The target is a ribosomal protein L7Ae/L30e/S12e/Gadd45 domain-containing protein from Synergistota, possibly just one domain of it: MNDRLSGLLGIARKAGILFSGQDTVRAELRRGKRLLVILSGDHSRNVRSMIEGYRIRGICRVMVIGCLGREELGRLLSTGPTQIVGMPLENGLSEKIEKLLTEEVDRYEQDQGL

The starting design is an antibody Fv: VH: EVQLVESGGGLVQPKGSLKLSCATSGFTFSIFYMHWVRQAPGKDLEWVARIDNKNQDYATYYAASVKDRITISRDDSQSMLYLEMNSLRSEDTAMYYCVRSYPGLIFRRFQFWGQGTTLTVSS VL: EIQMTQTTSSLSASLGDRVTISCRASQDVYNALNWYQQQPDGAVKLLIYYANYLKSGVPSRFSGSGSGTDYSLTITNLEQEDIATYFCQQYNTALSTFGGGTKLEIK

Predicted complex (target, then binder):
Amino acid sequence: MNDRLSGLLGIARKAGILFSGQDTVRAELRRGKRLLVILSGDHSRNVRSMIEGYRIRGICRVMVIGCLGREELGRLLSTGPTQIVGMPLENGLSEKIEKLLTEEVDRYEQDQGL
Amino acid sequence: EVQLVESGGGLVQPKGSLKLSCATSGFTFSIFYMHWVRQAPGKDLEWVARIDNKNQDYATYYAASVKDRITISRDDSQSMLYLEMNSLRSEDTAMYYCVRSYPGLIFRRFQFWGQGTTLTVSS
Amino acid sequence: EIQMTQTTSSLSASLGDRVTISCRASQDVYNALNWYQQQPDGAVKLLIYYANYLKSGVPSRFSGSGSGTDYSLTITNLEQEDIATYFCQQYNTALSTFGGGTKLEIK
């Protein structure tokens, strides 16, 4: 999972469509961007509360990677600890990432998860 | 294997109180959101309450039908979930289920169900 | 709180049939919707999550569809084991709610 996810996130970053960090993601959402948002498994209540306001209005779709903490997600992105990333919701790469994460998280939860 | 075992049900009088318990095993309890769902005899499933994990400061949420009468709580060190019910009414008569959900929003679903524990409020 | 309506409370069908069970939300739930099967003995099983994702291990003859306020569960090639009550559940808001259920019976 991490190698495939790292590869897809790397492509998103190189394409200039990956937004990292709470302030950056919030800024894009306030500008009216519809995002796929990915949260680390250990994301804070503050991050969750901010994103929930947009999610319940359908402005973003949110996934949580319960098996990856902010340190691991940051390492995949070659950044410091990262709780949240975003990318355009209606985008082919975002669709691939969502499908990958859905399959991996579903399999991981079936195996008793985290 | 994942196990969720509800207990503490029984027969109580109206306006009485009861505390339900759910002993869990086979998974890392502390990372999951925990819920109570109930079903009155011959009726619909009804979500009752949710308690989030530590990362979410154990935030709690309640169905309107039970607000102010019910307290959901958890003990992560013992892998236990609780439902304290007060001011019981006849409509609280139901089978009560303990269920877990993954903290992910797409995966907020009830995959594993226990056998339930029956609460009967005498009329 | 969001009301979930399954207008058909019971449905009769024959083995091999295709059946569709409907669920309507009082407001948009943005695909935050699950489908459950409850056996006559009371056992509950997750079938579909997030409107159209098939739970691992569930037969592919089950499928979910819909968006906005209108969602459906479709069962093709109906089998004896599919005789159950089917519930939808929304979780778009913190106050999750279930539909009233649709009981599926054999003619």
């Amino acid at each position: 999972m991490n190698d495939r996810l790292s590869g897809l996130l790397g492509i998103a970053r190189k394409a200039g469509i990956l937004f990292s960090g709470q302030d950056t993601v919030r800024a894009e959402l306030r500008r009216g961007k519809r995002l796929l948002v990915i949260l680390s498994g250990d994301h804070s209540r503050n991050v969750r509360s901010m994103i929930e306001g947009y999610r319940i209005r359908g402005i973003c779709r949110v996934m949580v990677i319960g098996c990856l903490g902010r340190e691991e997600l940051g390492r995949l992105l070659s950044t410091g600890p990262t709780q949240i990333v975003g990318m355009p919701l209606e985008n082919g790469l975002s669709e691939k990432i969502e499908k990958l994460l859905t399959e991996e998280v579903d399999r991981y939860e079936q195996d008793q998860g985290l | 294997e994942v196990q969720l075992v509800e207990s503490g049900g029984g027969l109580v009088q109206p306006k009485g109180s009861l505390k339900l318990s759910c002993a869990t095993s086979g998974f890392t309890f502390s990372i999951f959101y925990m819920h109570w769902v109930r079903q009155a005899p011959g009726k619909d499933l009804e979500w009752v309450a949710r308690i989030d994990n530590k990362n979410q400061d154990y935030a709690t949420y309640y169905a309107a039908s039970v607000k102010d009468r019910i307290t959901i709580s958890r003990d992560d060190s013992q892998s236990m979930l609780y439902l304290e019910m007060n001011s019981l009414r006849s409509e609280d008569t139901a089978m009560y289920y303990c269920v877990r959900s993954y903290p992910g929003l797409i995966f907020r679903r009830f995959q594993f169900w226990g056998q339930g524990t029956t609460l009967t409020v005498s009329s | 709180e969001i009301q979930m309506t399954q207008t058909t409370s019971s449905l009769s069908a024959s083995l091999g049939d295709r059946v569709t069970i409907s669920c309507r939300a009082s407001q948009d739930v943005y695909n935050a919707l699950n489908w459950y099967q409850q056996q006559p003995d009371g056992a509950v099983k997750l079938l579909i999550y997030y409107a159209n994702y098939l739970k691992s291990g569930v037969p592919s003859r089950f499928s979910g569809s819909g968006s906005g306020t209108d969602y459906s569960l479709t069962i093709t090639n109906l089998e004896q084991e599919d005789i159950a009550t089917y519930f939808c559940q929304q979780y778009n808001t913190a106050l999750s709610t279930f539909g009233g259920g649709t009981k599926l019976e054999i003619k």

The structures and binding outcomes here are computed, and none has been measured. Numbering runs sequentially along each chain. Binder residues are marked VH or VL, and unmarked residues are the target's.

At the start, CDR-H2 faces Asp42, His43, Arg45 and Arg48. CDR-H3 lies across a strand, where VH Ile106 rests on Arg61 and Met63, and reaches a helix, where VH Phe107 meets Thr102 and Val105 and VH Arg109 pairs with Asp106 and Glu109. VL covers Arg55 through Gly58 and part of that helix.

What would you expect VH aspartate 52 to glutamate and VL tyrosine 30 to phenylalanine to do to binding? Probably strengthen it. VH Asp52 had no steady contact, whereas glutamate, one carbon longer, forms a salt bridge with Arg48. VL Phe30 still lies against Arg57 and Gly58 but loses the contact with Ile56 and the hydrogen bond to the Arg57 backbone. The new charge pair is a plausible source of the gain, though neither swap is tested alone. This becomes the working design.

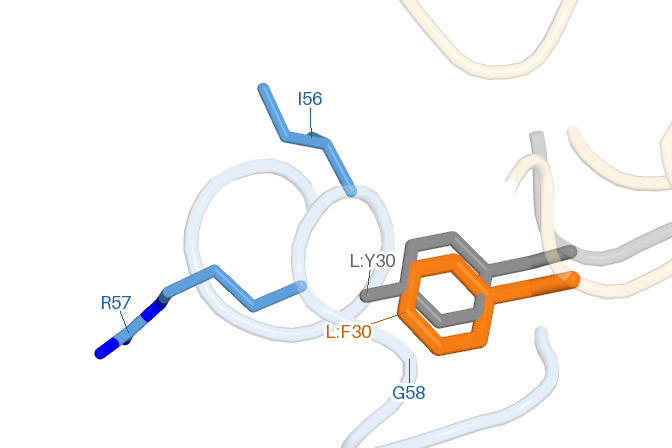
VL tyrosine 30 to phenylalanine beside Ile56, Arg57 and Gly58, with the old side chain gray, the new one orange and target residues blue. In every panel, a dashed line is a polar contact in that particular model; some don't hold up in repeat predictions, and the text doesn't count them.

Suppose VH asparagine 55 to glutamate and VL tyrosine 49 to asparagine were present. Would the binder be poorer? Yes, it is predicted to be. VL Tyr49 rested on Thr102 and hydrogen-bonded to Asp106, and the shorter asparagine holds neither. VH Glu55 still touches Asp42, which puts two acids together and may add to the cost. Both swaps are dropped.

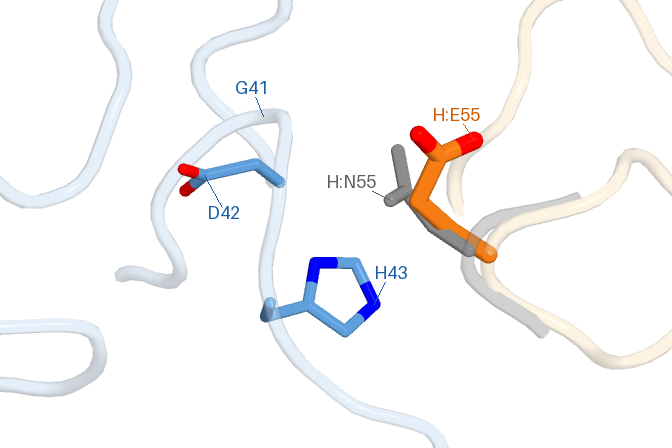
VH asparagine 55 to glutamate, with Gly41, Asp42 and His43.

Would four VH swaps, arginine 50 to aspartate, glutamate 52 to methionine, glycine 104 to proline and phenylalanine 112 to valine, hurt binding? Yes, they are predicted to hurt badly, and no reliable pose emerges. Removing VH Arg50 might ease repulsion from Arg48, but methionine cannot keep the salt bridge to that residue. Proline may also constrain CDR-H3 near Val64, while VH Phe112 only grazed Gly113. The cause remains open, and the working design stands.

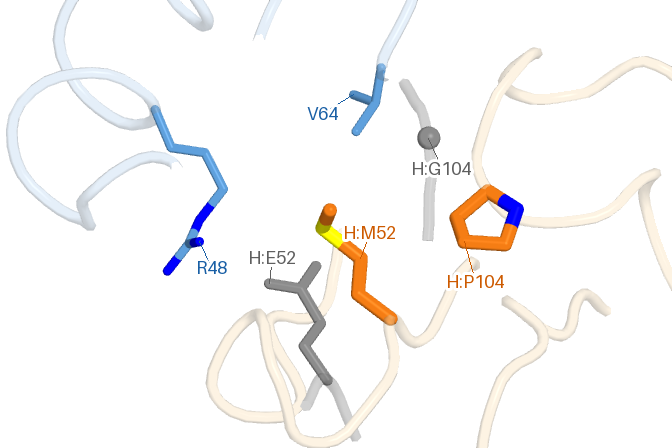
VH glycine 104 to proline and VH glutamate 52 to methionine, with Arg48 and Val64.

Does a variant with VH proline 103 to arginine and VH leucine 105 to proline bind more tightly than the working design? No, predicted binding is far weaker, with no trustworthy placement on the target. VH Pro103 only brushed Val64, while VH Leu105 lay against Arg48, Arg55 and Val62. Moving a proline could reshape the loop, and the added positive charge may be unwelcome near those arginines. Neither swap is kept.

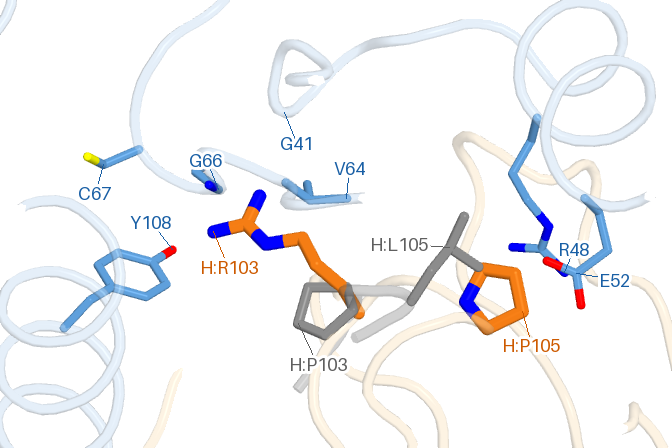
VH leucine 105 to proline and VH proline 103 to arginine, laid onto the earlier design's pose, with target residues including Arg48, Glu52 and Val64.

Do VH glycine 26 to arginine, VH asparagine 55 to serine, VH isoleucine 106 to phenylalanine and VL tyrosine 50 to serine improve or worsen binding? They worsen it greatly in the prediction. VH Ile106 lay along Arg61, Val62 and Met63, bonding backbone to backbone with Val62. Phenylalanine touches Arg55 and Val62 but lacks that bond. VL Ser50 gives up tyrosine's hold on Arg61, and VH Arg26 and VH Ser55 make only glancing contacts. A looser grip on the strand seems the likeliest explanation, and the variant is discarded.

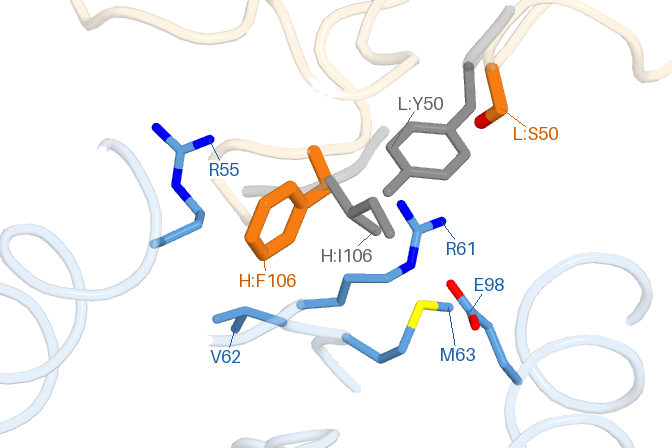
VH isoleucine 106 to phenylalanine and VL tyrosine 50 to serine, with target residues including Arg61, Val62 and Met63.

What should VH glutamine 56 to leucine and VH tyrosine 102 to proline do to binding? Probably weaken it a great deal. VH Leu56 stays against Arg48 but cannot make glutamine's hydrogen bonds to His43. VH Tyr102 bonded to the backbone of Val64 and Gly66 and leaned on Val105, Tyr108 and Glu109. Proline retains only Glu109, so a link between strand and helix is gone. The working design is unchanged.

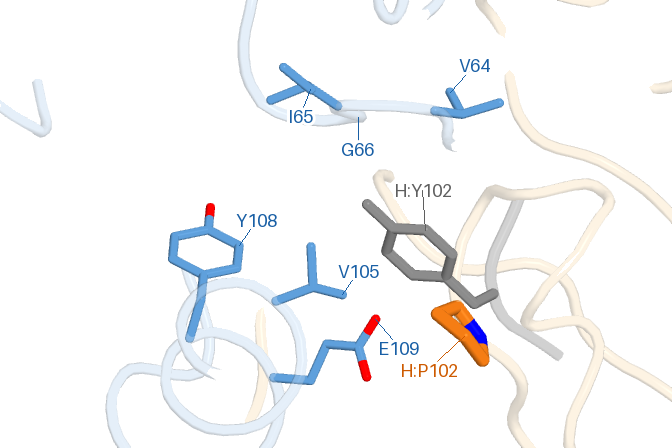
VH tyrosine 102 to proline, with target residues including Val64, Gly66 and Glu109.

Suppose the binder carried VH threonine 28 to tyrosine, VH leucine 105 to tyrosine, VL phenylalanine 30 to arginine and VL tyrosine 49 to methionine. Would it bind more poorly? Yes, far more poorly by prediction, and its pose is uncertain. The swaps replace residues that hydrogen-bonded to Gln112 and Asp106. A ring at VH 105 may crowd the space by Arg48 and Arg55, and VL Arg30 could be repelled by Arg57. These possibilities cannot be separated, and none of the swaps goes forward.

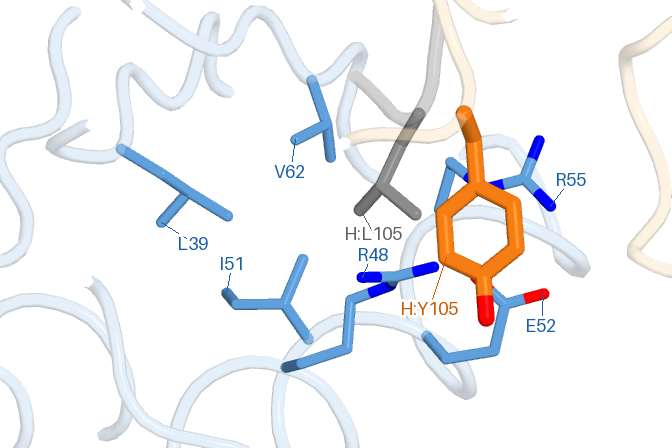
VH leucine 105 to tyrosine, with target residues including Arg48, Arg55 and Val62.

Would VH asparagine 55 to aspartate and VH isoleucine 106 to tyrosine hurt how the binder sticks? Yes, the predicted harm is large, leaving no dependable pose. Aspartate would again put an acid near Asp42. Like phenylalanine before it, tyrosine at VH 106 belongs to a much weaker variant, which suggests that a ring fits against the strand less well than isoleucine. Both original residues stay.

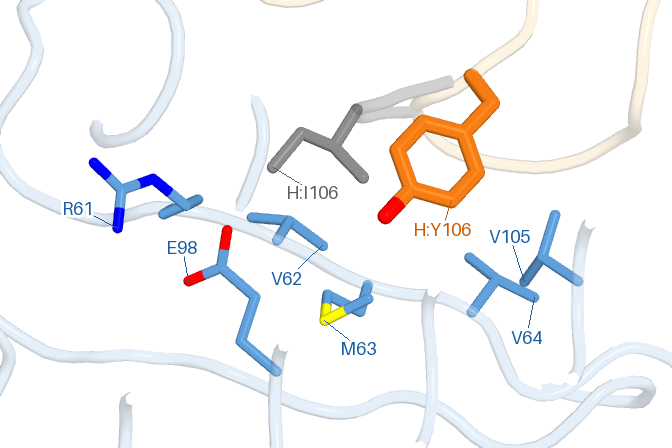
VH isoleucine 106 to tyrosine, laid onto the earlier design's pose, with target residues including Arg61, Val62 and Met63.

Is binding tighter with VH tyrosine 33 to glycine and VL tyrosine 49 to serine? No, it is computed to be much weaker, and the complex cannot be modelled with confidence. VH Tyr33 hydrogen-bonded to Arg48, and VL Tyr49 reached Thr102 and Asp106. Glycine has no side chain and serine is probably too short, so two separate patches may lose support together. The working design keeps both tyrosines.

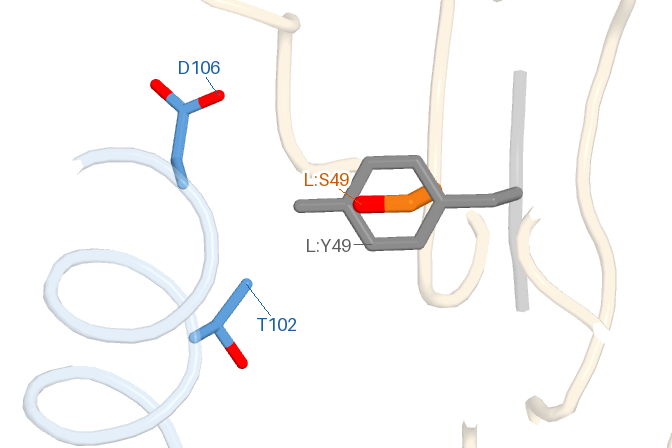
VL tyrosine 49 to serine, with Thr102 and Asp106.

Can you tell whether VH glutamine 111 to asparagine and VL phenylalanine 30 to glutamine improve or worsen binding? They are predicted to improve it. VL Gln30 trades the ring's contact with Arg57 and Gly58 for a hydrogen bond to the Ile56 backbone, a natural partner for an amide. VH 111 merely shifts from brushing Glu109 to brushing Leu114. Elsewhere, VH Asn55 regains a backbone bond with Arg45 and VH Thr28 loses its bond to Gln112, so credit is hard to assign. Both swaps join the working design.

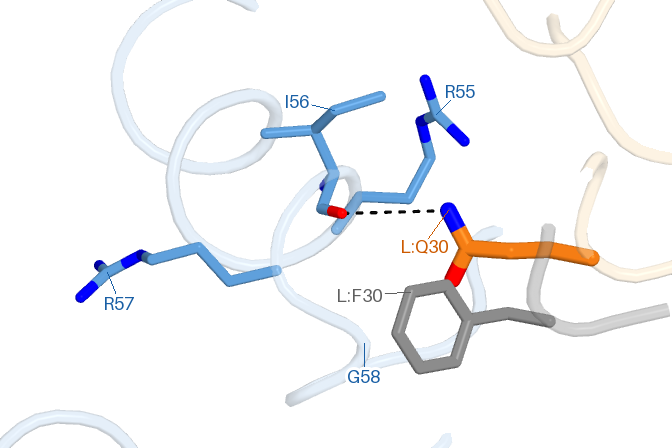
VL phenylalanine 30 to glutamine, with Arg55, Ile56, Arg57 and Gly58.

What would you expect from VH glutamine 56 to leucine, VH aspartate 57 to glutamate, VH leucine 105 to glycine and VL alanine 32 to tyrosine? Probably stronger binding. VH Gly105 gives up leucine's contact with Arg55, but VL Tyr32 now lies against that arginine, where alanine had no steady contact. An aromatic ring suits arginine's flat charged group, and glycine may leave it room. VH Glu57 preserves the salt bridge to Arg45. VH Leu56 again sheds glutamine's hydrogen bonds while staying on Arg48, which hints that VH Pro102 was the greater problem in their earlier pairing. All four are carried forward.

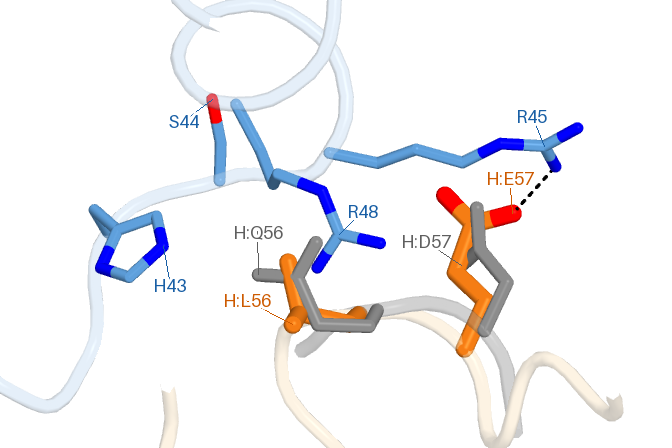
VH glutamine 56 to leucine and VH aspartate 57 to glutamate, with His43, Ser44, Arg45 and Arg48.

Suppose VH phenylalanine 27 to tryptophan, VH glycine 104 to lysine, VL leucine 54 to phenylalanine and VL serine 56 to asparagine were made. Would this be a poorer binder? Yes, the prediction is for a much poorer one. VH Lys104 gains a salt bridge with Glu52 but sits near Arg48 and Arg55, whose repulsion may outweigh it. VH Trp27 loosens the contact with Gln112. VL Asn56 keeps the bond to Gln110 but leaves Asp106, which VL 54 only skims with either side chain. The variant is set aside.

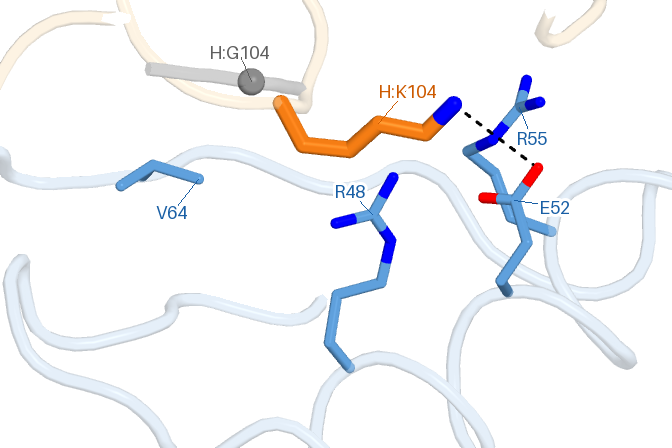
VH glycine 104 to lysine, with Arg48, Glu52, Arg55 and Val64.

Would VH threonine 28 to leucine, VH leucine 56 to phenylalanine, VH phenylalanine 112 to isoleucine and VL tyrosine 32 to methionine hurt binding? Yes, they are expected to. VH Phe56 spreads onto His43 and Arg45 as well as Arg48, and VH Leu28 keeps the backbone bond to Gln112. However, VL Met32 hardly reaches Arg55 and VH Ile112 loses Gly113. Losing those two rings may cost more than the new one adds, and the working design stays as it is.

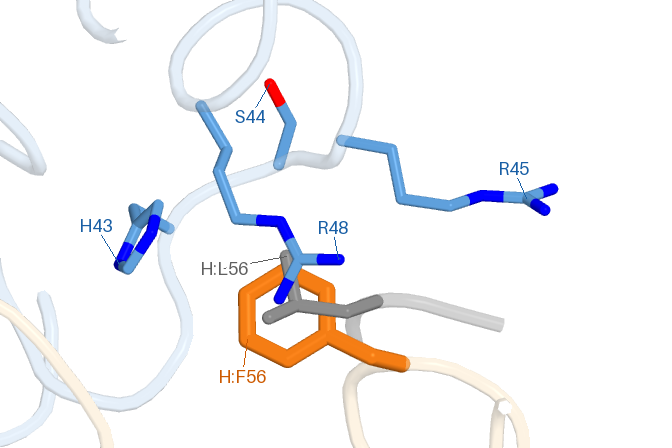
VH leucine 56 to phenylalanine, with His43, Ser44, Arg45 and Arg48.

Does the binder hold more tightly with VH asparagine 55 to histidine, VH proline 103 to isoleucine, VH glycine 105 to valine and VL lysine 55 to threonine? No, modelled binding is weaker. VH His55 stays on Asp42 but loses the bond to the His43 backbone, and VL Thr55 drops faint contacts with Glu109 and Gln110. VH Ile103 gains contacts with Arg48 and Val64, and VH Val105 with Arg55 and Val62, yet VH Arg108 moves near the like-charged Arg48. The contacts are too mixed to explain the result clearly. These swaps are not adopted.

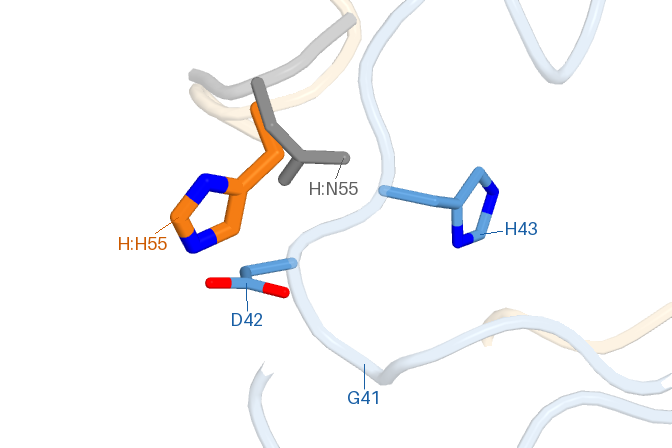
VH asparagine 55 to histidine, with Gly41, Asp42 and His43.

Do VH phenylalanine 32 to valine and VL asparagine 92 to tryptophan improve or worsen binding? They sharply worsen predicted binding. VH Val32 loses the ring's contact with Gln112. VL Trp92 lies on Arg55 and Ile56 and keeps its backbone bond to Arg55, but asparagine's side-chain bond is gone. The binder shifts, and VH Phe27 and VH Thr28 also let go of Gln112. New contacts from VH Arg100 to Gly113 and Leu114 apparently do not compensate, and neither swap is retained.

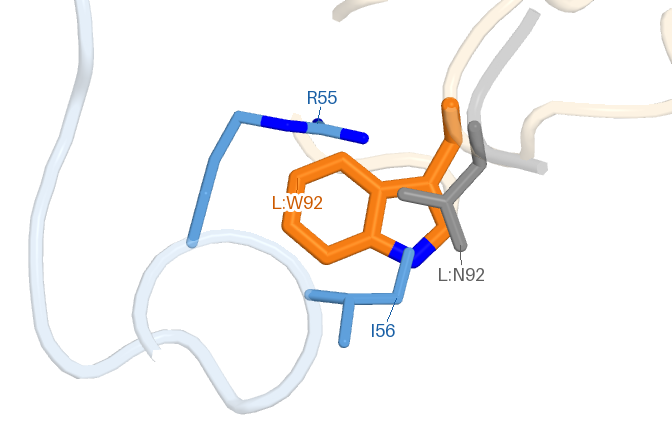
VL asparagine 92 to tryptophan, with Arg55 and Ile56.

The best design overall carries VH Glu52, Leu56, Glu57, Gly105 and Asn111, along with VL Gln30 and Tyr32. It is predicted to bind far better than the start, with a confidently modelled interface: VH: EVQLVESGGGLVQPKGSLKLSCATSGFTFSIFYMHWVRQAPGKDLEWVARIENKNLEYATYYAASVKDRITISRDDSQSMLYLEMNSLRSEDTAMYYCVRSYPGGIFRRFNFWGQGTTLTVSS VL: EIQMTQTTSSLSASLGDRVTISCRASQDVQNYLNWYQQQPDGAVKLLIYYANYLKSGVPSRFSGSGSGTDYSLTITNLEQEDIATYFCQQYNTALSTFGGGTKLEIK

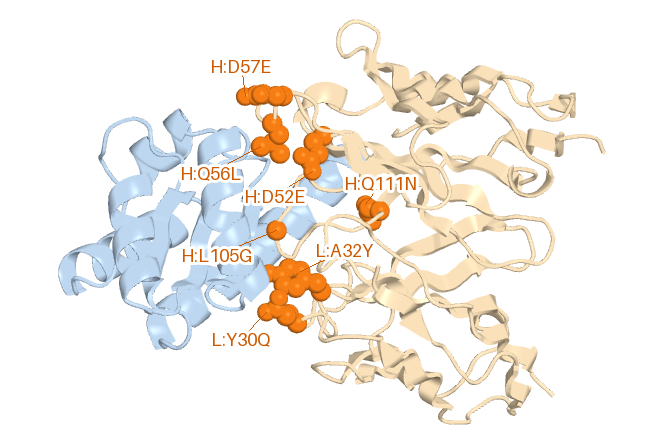
The whole final complex, with the target pale blue, the binder pale orange and side chains that differ from the start as orange spheres.

Because the swaps always come in groups, lessons about single positions are inferences. The predictions favor meeting the target's arginines with acids and rings: VH Glu52 and VH Tyr33 at Arg48, VH Glu57 at Arg45, and VL Tyr32 at Arg55. They favor amides at VH 55, VL 30 and VL 92 for hydrogen bonds to the His43 backbone, the Ile56 and Gly58 backbone, and Arg55, respectively. Along the strand they favor VH Tyr102, the branched VH Ile106 and VL Tyr50, with glycines at VH 104 and 105. The helix is served by VH Phe107 for packing, VH Arg109 for Asp106 and Glu109, and VL Tyr49 and VL Tyr53 for hydrogen bonds, while VH Phe27 and VH Phe32 cover Gln112.

The predictions disfavor added positive charge near Arg48 and Arg55, acids beside Asp42, new prolines in CDR-H3, rings at VH 105 or 106, and smaller replacements for the tyrosines that grip the target.